Researcher: A proline partway along a strand marks this site on a cyclase from Gammaproteobacteria, and the binder is an antibody Fv.

Target sequence: MNTMVMIEINNGTFDDWKKGFDDLADQRAQFSRNAKVGKIDDNTAIVVVDVFDPAGMMAMFNSDAAKKMAEEMGVVRTPYKLQEMG

Starting design: VH: EVQLVESGGGLVQPGGSLRLSCAASGFTFSDYFMHWVRQAPGKGLEWVASIVPSSGDTYYADSVKGRFTISADTSKNTAYLQMNSLRAEDTAVYYCARIDLWDFGRGFDYWGQGTLVTVSS VL: DIQMTQSPSSLSASVGDRVTITCRASQSVYNLLAWYQQKPGKAPKLLIYSASNLESGVPSRFSGSRSGTDFTLTISSLQPEDFATYYCQQDEWGISFTFGQGTKVEIK

Folding the sequences together gives this model.
Amino acid sequence: MNTMVMIEINNGTFDDWKKGFDDLADQRAQFSRNAKVGKIDDNTAIVVVDVFDPAGMMAMFNSDAAKKMAEEMGVVRTPYKLQEMG
Amino acid sequence: EVQLVESGGGLVQPGGSLRLSCAASGFTFSDYFMHWVRQAPGKGLEWVASIVPSSGDTYYADSVKGRFTISADTSKNTAYLQMNSLRAEDTAVYYCARIDLWDFGRGFDYWGQGTLVTVSS
Amino acid sequence: DIQMTQSPSSLSASVGDRVTITCRASQSVYNLLAWYQQKPGKAPKLLIYSASNLESGVPSRFSGSRSGTDFTLTISSLQPEDFATYYCQQDEWGISFTFGQGTKVEIK
Repeated sequence: MNTMVMIEINNGTFDDWKKGFDDLADQRAQFSRNAKVGKIDDNTAIVVVDVFDPAGMMAMFNSDAAKKMAEEMGVVRTPYKLQEMG
Repeated sequence: EVQLVESGGGLVQPGGSLRLSCAASGFTFSDYFMHWVRQAPGKGLEWVASIVPSSGDTYYADSVKGRFTISADTSKNTAYLQMNSLRAEDTAVYYCARIDLWDFGRGFDYWGQGTLVTVSS
Repeated sequence: DIQMTQSPSSLSASVGDRVTITCRASQSVYNLLAWYQQKPGKAPKLLIYSASNLESGVPSRFSGSRSGTDFTLTISSLQPEDFATYYCQQDEWGISFTFGQGTKVEIK
């Protein structure tokens, strides 16, 4: 796992967001694998994933589908690089 | 040590062409997203164009679409900006900058020193 | 397109002052906001990325925060080397970048 994305859901619930996330599984598989989703609370999720094509991830987050989901649910995404300690 | 060295700036007439180069060293070029950002004299920063050298994907600001072409040669660790149909408003210092593709929330973590382009009759 | 409104355009302050600079984004779908410092004749230098993360080697007196679509750069105790122009920059996940107009911080 090399990437974590923090998800804020400002106008919706985790379940609403998770449905949209699951609907994009085929697109996500083109650039990543082994995604794990953690529910922090009903308005906060984390995704831990192995990204093998970062340019593909950029393209997916800029797709019409991802932008629409973000606008409708007030989703804010913050990416973090994960690195093995020492 | 990381280096980004811009070259190719100079004086050119309106309607003319110029090609800028950004020679990179000290890092794995294919891991980075390469960019040109310009600054007109006494003005703020304006993003111009970007390229992912590993995939060839390119992106342009609306102000330069159709006139400028960004490219990269991974064998030479070099990005290029071909500027055609130049206008007075293209006068600026042109900076080369990078973003880590594997940590792209990082922003422009390294900038070259810039090369001056002056478009004047 | 995301628009960035940076304020103030300039300010005067004394050494030791607390300084705040604000950028407002037209959309909140991306939390990829960076802050840069630029001194005359020099390239910009990255200070803060992803709204609140301090770049390596940047003094801890610099901090960033977000509240909704409002982003703030704070210098807790201004030092002589901090007199510069500051820019915020929004990243549309790599396909477009927009800078604020800049804030010139001058010695009072």

Modeller: Numbering runs sequentially along each chain. Every structure and effect here is a prediction, and real binding may differ.

Researcher: The first step is light-chain W93E. This CDR-L3 tryptophan lies against target Met57, Phe61, Arg77 and Pro79, with a backbone hydrogen bond to Asn62. How does the replacement look for binding?

Modeller: Poor; predicted binding deteriorates. Glu93 only grazes target Phe61 and Asn62. A smaller, charged side chain probably cannot cover this largely hydrophobic patch, so Trp93 stays.

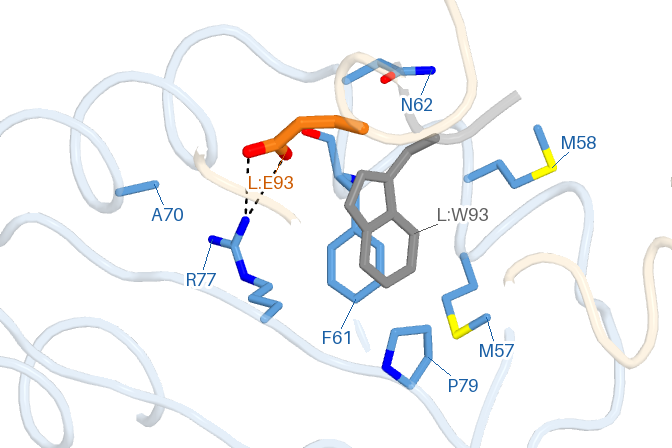
Light-chain W93E near target Met57, Phe61, Asn62 and Pro79, with the old side chain gray, the new one orange and target residues blue. Here and below, any dashes link polar atoms that lie close in one sampled model; a bond that most other predictions lack is treated as absent in the text.

Researcher: Light-chain Ile95, also in CDR-L3, rests on target Asn62. What is the predicted consequence of I95Y?

Modeller: None. Tyr95 reaches target Met58 and Ala59 as well as Asn62, but wider contact brings no clear benefit. The baseline, our best design so far, keeps isoleucine.

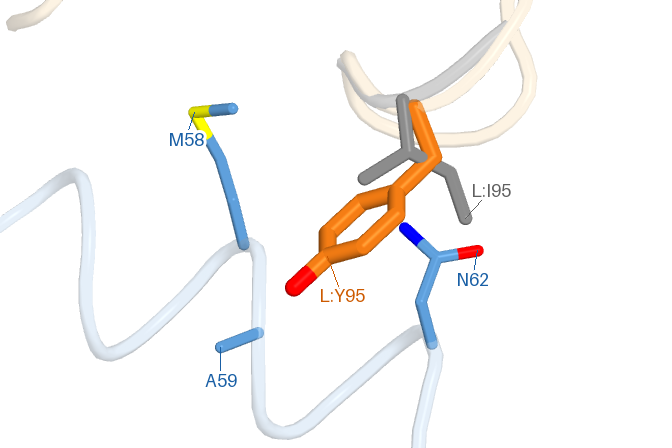
Light-chain I95Y with target Met58, Ala59 and Asn62.

Researcher: Light-chain Asn53 in CDR-L2 brushes target Tyr80. What is the net effect of N53V?

Modeller: A net gain in predicted binding, and Val53 joins the baseline. The contacts don't explain it: valine also just brushes Tyr80, while heavy-chain Phe104 loses touch with target Met57 and Pro79.

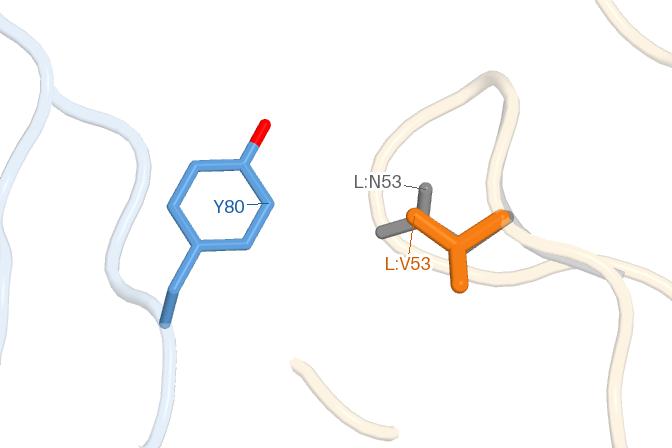
Light-chain N53V beside target Tyr80.

Researcher: I can only afford variants that improve binding. On this baseline, with light-chain Ile95 still against target Asn62, does I95Y qualify?

Modeller: It doesn't; predicted binding is flat. Tyrosine again spans target Met58, Ala59 and Asn62, so the position seems to tolerate either side chain. Ile95 remains.

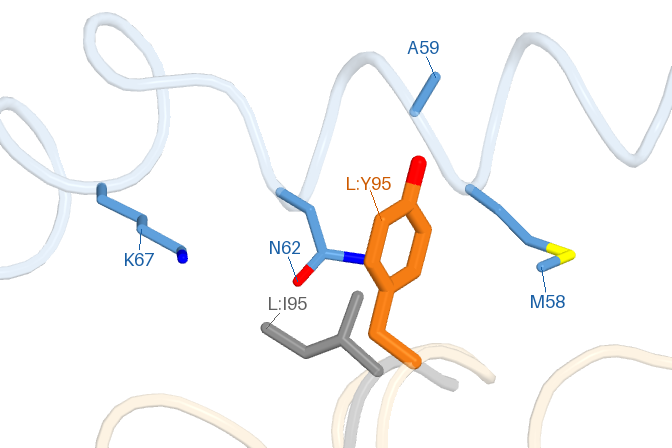
Light-chain I95Y near target Met58, Ala59, Asn62 and Lys67.

Researcher: Light-chain Val29 in CDR-L1 touches target Ala70. What does V29F do to affinity?

Modeller: It raises predicted affinity. Phe29 keeps Ala70 and extends to target Glu71, so the larger ring may bury more surface. It is carried forward.

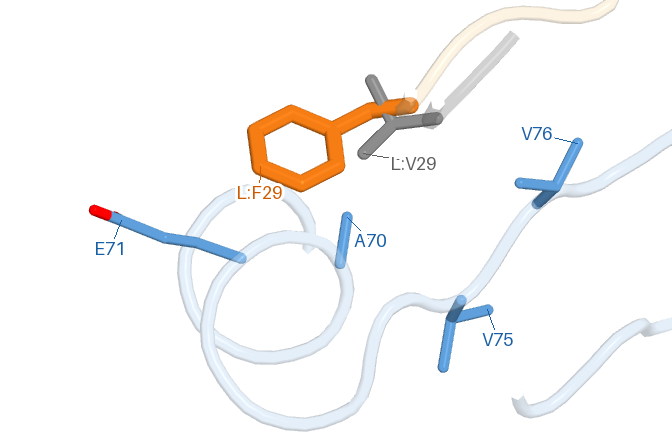
Light-chain V29F with target Ala70, Glu71, Val75 and Val76.

Researcher: Next is heavy-chain W102D/light-chain N31Y/S50E. Trp102 in CDR-H3 lies against target Phe52 and Pro54. Asn31 contacts target Val76 and hydrogen-bonds to Thr78, which Ser50 grazes. How does this combination look?

Modeller: Very poor; predicted binding deteriorates sharply, and the Fv can no longer be placed reliably on the target. Trading an aromatic ring for a charge beside hydrophobic residues could be costly, as could disturbing the Thr78 bond, but no single replacement can be blamed. All are dropped.

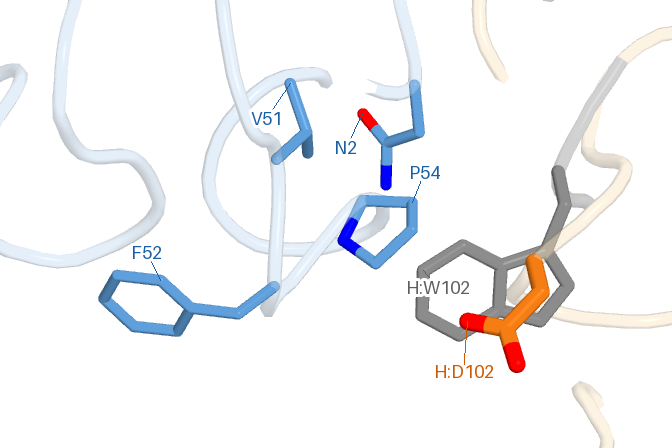
Heavy-chain W102D with target Asn2, Val51, Phe52 and Pro54.

Researcher: Light-chain Leu32 in CDR-L1 sits against target Pro79. A verdict on L32I?

Modeller: Decline, as predicted by the model. Ile32 still meets Pro79, and light-chain Asn31 adds packing against target Thr78, so the contacts give no clear cause. Branching nearer the backbone may fit less comfortably. Leucine stays.

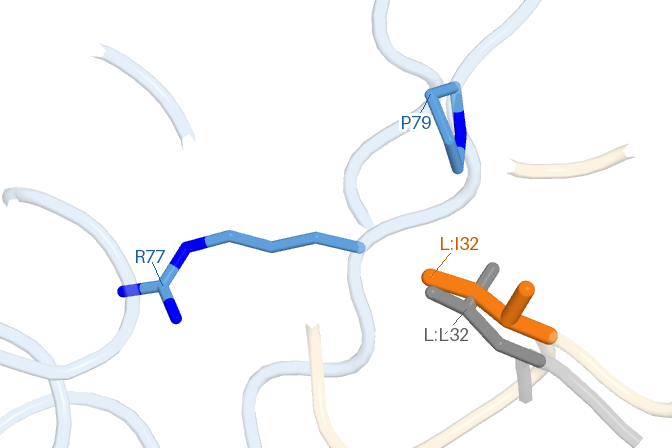
Light-chain L32I with target Arg77 and Pro79.

Researcher: Heavy-chain Phe33 in CDR-H1 contacts target Met58. What is the net effect of F33W?

Modeller: A net loss in predicted binding. Trp33 holds on to Met58, but heavy-chain Tyr59 loses its contact with that methionine. The bulkier ring may crowd a shared space, and Phe33 is retained.

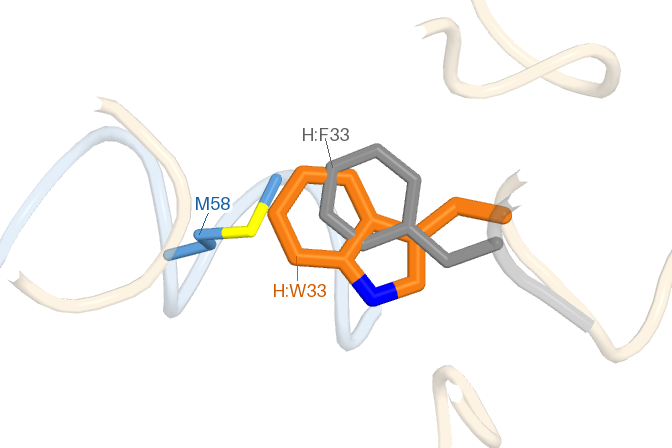
Heavy-chain F33W beside target Met58.

Researcher: Light-chain Tyr30 in CDR-L1 only skims target Lys67 and Val76. Would Y30D earn a place in my budget?

Modeller: It would; predicted binding goes up. Asp30 lies against target Arg77, forming a salt bridge with its side chain and a hydrogen bond to its backbone. Light-chain Asn31 gains a backbone-to-backbone bond with Arg77 and packing against Thr78, and light-chain Glu92 gains a backbone bond to target Asn62.

A short acidic side chain seems to fasten the loop to this strand. That apparently outweighs light-chain Phe29 leaving target Ala70 and Glu71, and heavy-chain Tyr59 leaving target Met58. Asp30 enters the baseline.

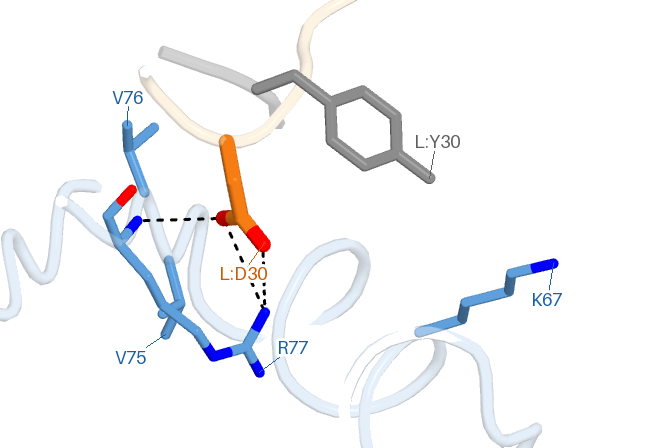
Light-chain Y30D with target Lys67, Val75, Val76 and Arg77.

Researcher: Heavy-chain Leu101 in CDR-H3 rests on target Pro54. What does L101V do to affinity?

Modeller: Nothing meaningful; predicted affinity holds steady. Valine still reaches Pro54, suggesting that a shorter hydrophobic side chain suffices. The baseline keeps leucine.

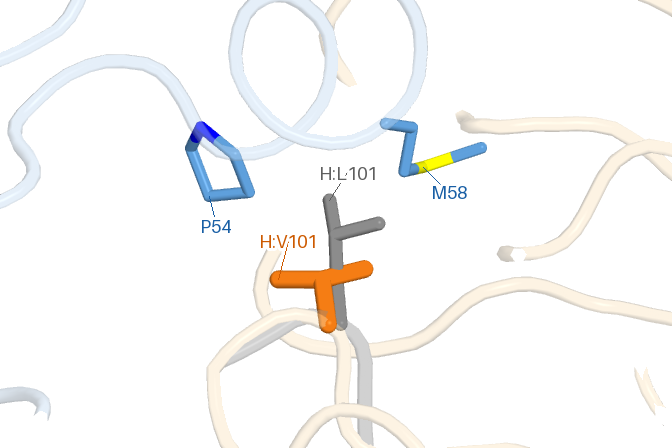
Heavy-chain L101V with target Pro54 and Met58.

Researcher: Now light-chain S50Y/V53N/I95Y. Ser50 in CDR-L2 lightly touches target Thr78 and Pro79, Val53 brushes Tyr80, and Ile95 meets Asn62. How does this set look?

Modeller: Promising; predicted binding improves, and the whole set is carried forward. Tyr50 lies along target Thr78, Pro79 and Tyr80 and hydrogen-bonds to the Pro79 backbone. Asn53 remains marginal, while Tyr95 covers target Met58, Ala59 and Asn62.

Heavy-chain Tyr59 returns to target Met58. Light-chain Arg66, in the framework, trades its salt bridge with target Glu8 for contact with Val76, and light-chain Trp93 loses its backbone bond to Asn62. Tyr50 is a plausible contributor, since I95Y alone was neutral and V53N undoes an earlier gain, but its effect is not isolated.

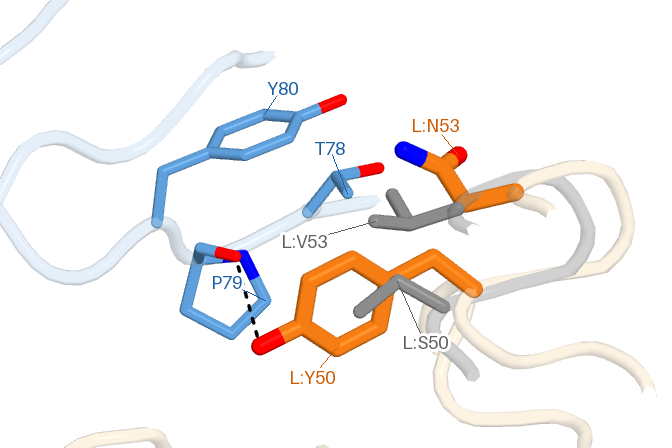
Light-chain S50Y/V53N with target Thr78, Pro79 and Tyr80.

Researcher: Light-chain Asp30 holds target Arg77 through packing, a salt bridge and a hydrogen bond. What is your prediction for D30H?

Modeller: Decline. His30 merely grazes target Val76. Light-chain Arg66 recovers its salt bridge with target Glu8, and light-chain Trp93 regains target Arg77 and its Asn62 bond, but these apparently cannot make up for the missing carboxylate. Asp30 stays.

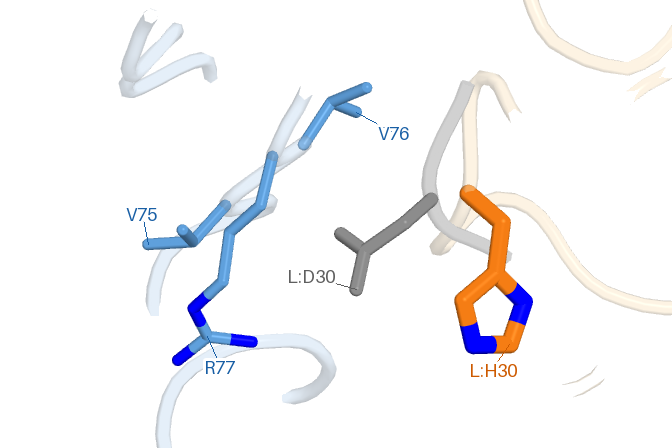
Light-chain D30H with target Val75, Val76 and Arg77.

Researcher: Consider heavy-chain D57G/light-chain Y50F/G94D. Asp57 in CDR-H2 skims target Ala55, and Gly94 in CDR-L3 skims Met58. Tyr50 covers target Thr78 through Tyr80 and bonds to the Pro79 backbone. What is the net effect?

Modeller: A net loss in predicted binding, so the baseline stands. Phe50 keeps the packing but has no hydroxyl for the hydrogen bond. Gly57 makes no stable contact, and Asp94 just grazes target Asn62. Light-chain Trp93 shifts from target Met57 to Met58, light-chain Tyr95 loses Ala59, and heavy-chain Tyr59 loses Met58. The missing hydroxyl may matter, though any of the replacements could contribute.

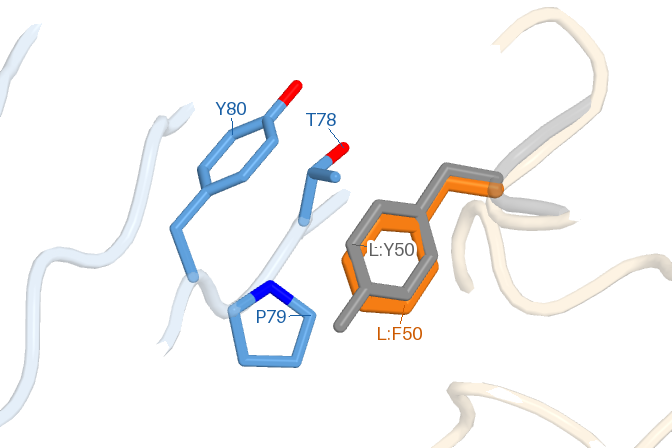
Light-chain Y50F with target Thr78, Pro79 and Tyr80.

Researcher: With light-chain Asp30 still paired with target Arg77, does D30Y qualify for my budget?

Modeller: It doesn't; predicted binding goes down. Tyr30 only brushes target Lys67, and light-chain Asn31 loses its Arg77 backbone bond and its packing against Thr78. Contacts return elsewhere, including light-chain Phe29 with target Ala70, without compensating. Neither histidine nor tyrosine engages Arg77, which suggests that aspartate's charge and compact shape suit this spot. It is kept.

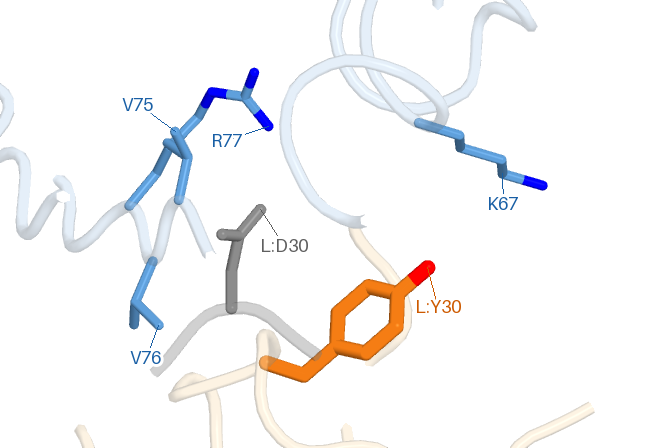
Light-chain D30Y with target Lys67, Val75, Val76 and Arg77.

Researcher: Heavy-chain Ser55 in CDR-H2 makes glancing contact with target Ala55. What does S55T do to affinity?

Modeller: Nothing appreciable; predicted affinity is about the same. Thr55 makes no lasting contact, so this peripheral position probably contributes little. Serine remains.

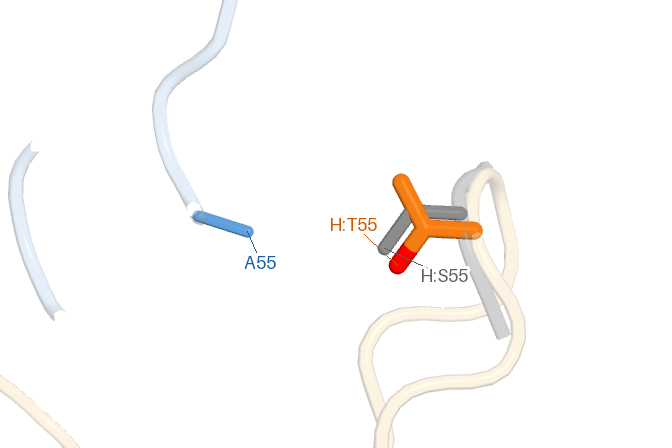
Heavy-chain S55T near target Ala55.

Researcher: Take heavy-chain Y59D/D103H/light-chain Y50F. Tyr59 in CDR-H2 contacts target Met58, Asp103 in CDR-H3 contacts Lys81, and Tyr50 has its strand packing and Pro79 bond. How does that look?

Modeller: Poor; predicted binding deteriorates, and none is kept. Asp59 has no stable contact. His103 still touches target Lys81, but heavy-chain Asp100 loses its salt bridge to that lysine. Phe50 retains only target Thr78 and Pro79, without the hydrogen bond. Light-chain Glu92 loses its bond to target Asn62 and light-chain Trp93 loses Met57, despite added contacts from heavy-chain Leu101 and Phe104. Both combinations containing Y50F fare worse, which hints at a role for the hydroxyl without proving it.

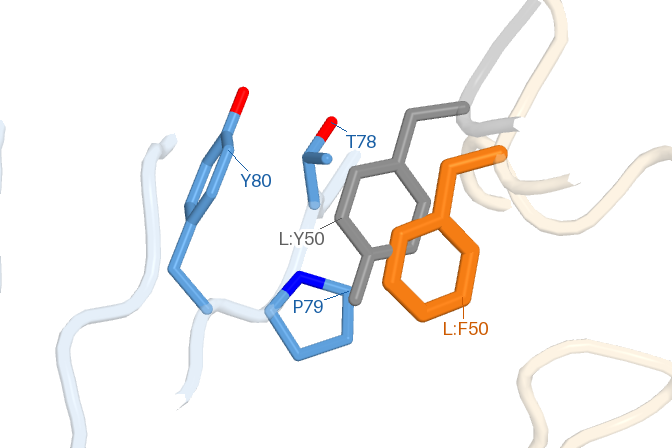
Light-chain Y50F alongside target Thr78, Pro79 and Tyr80.

Researcher: Which design is best overall?

Modeller: The baseline reached with light-chain S50Y/V53N/I95Y. Position 53 is asparagine again, so it differs from the start by light-chain V29F/Y30D/S50Y/I95Y. Its predicted binding is far better, and its interface is modelled with confidence.

Final design: VH: EVQLVESGGGLVQPGGSLRLSCAASGFTFSDYFMHWVRQAPGKGLEWVASIVPSSGDTYYADSVKGRFTISADTSKNTAYLQMNSLRAEDTAVYYCARIDLWDFGRGFDYWGQGTLVTVSS VL: DIQMTQSPSSLSASVGDRVTITCRASQSFDNLLAWYQQKPGKAPKLLIYYASNLESGVPSRFSGSRSGTDFTLTISSLQPEDFATYYCQQDEWGYSFTFGQGTKVEIK

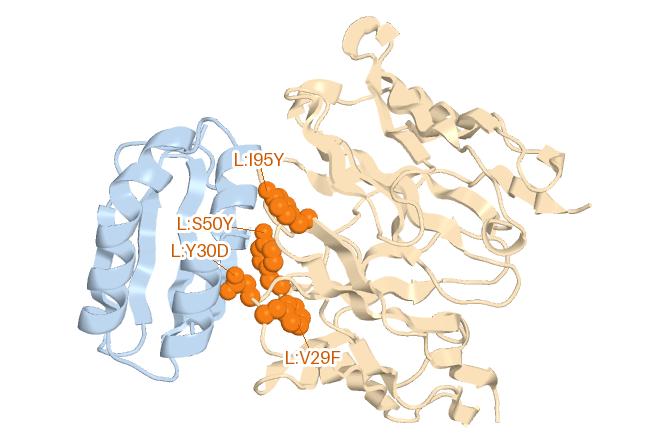
The whole final complex, with the target pale blue, the binder pale orange and side chains that differ from the start as orange spheres.

Researcher: What does this target want from a binder?

Modeller: The predictions favor hydrophobic cover with well-placed polar partners. The clearest preferences are light-chain Trp93 over target Met57, Phe61 and Pro79, and light-chain Asp30 at target Arg77. Along that strand, light-chain Asn31 supplies hydrogen bonds, Leu32 meets the proline, and Tyr50 offers both a ring and a hydroxyl, although its benefit appears only in combination.

On the heavy chain, Phe33, Tyr59, Trp102 and Phe104 provide aromatic cover for the patch formed by target Phe52, Pro54, Met57 and Met58, while Asp100 pairs with target Lys81. Heavy-chain positions 55 and 101 and light-chain position 95 tolerate the alternatives tried.

In the light chain, the predictions argue against glutamate at 93, histidine or tyrosine at 30, and isoleucine at 32. They also disfavor enlarging heavy-chain Phe33 to tryptophan and, less certainly, replacing heavy-chain Trp102 or Tyr59 with an acid or removing the hydroxyl of light-chain Tyr50.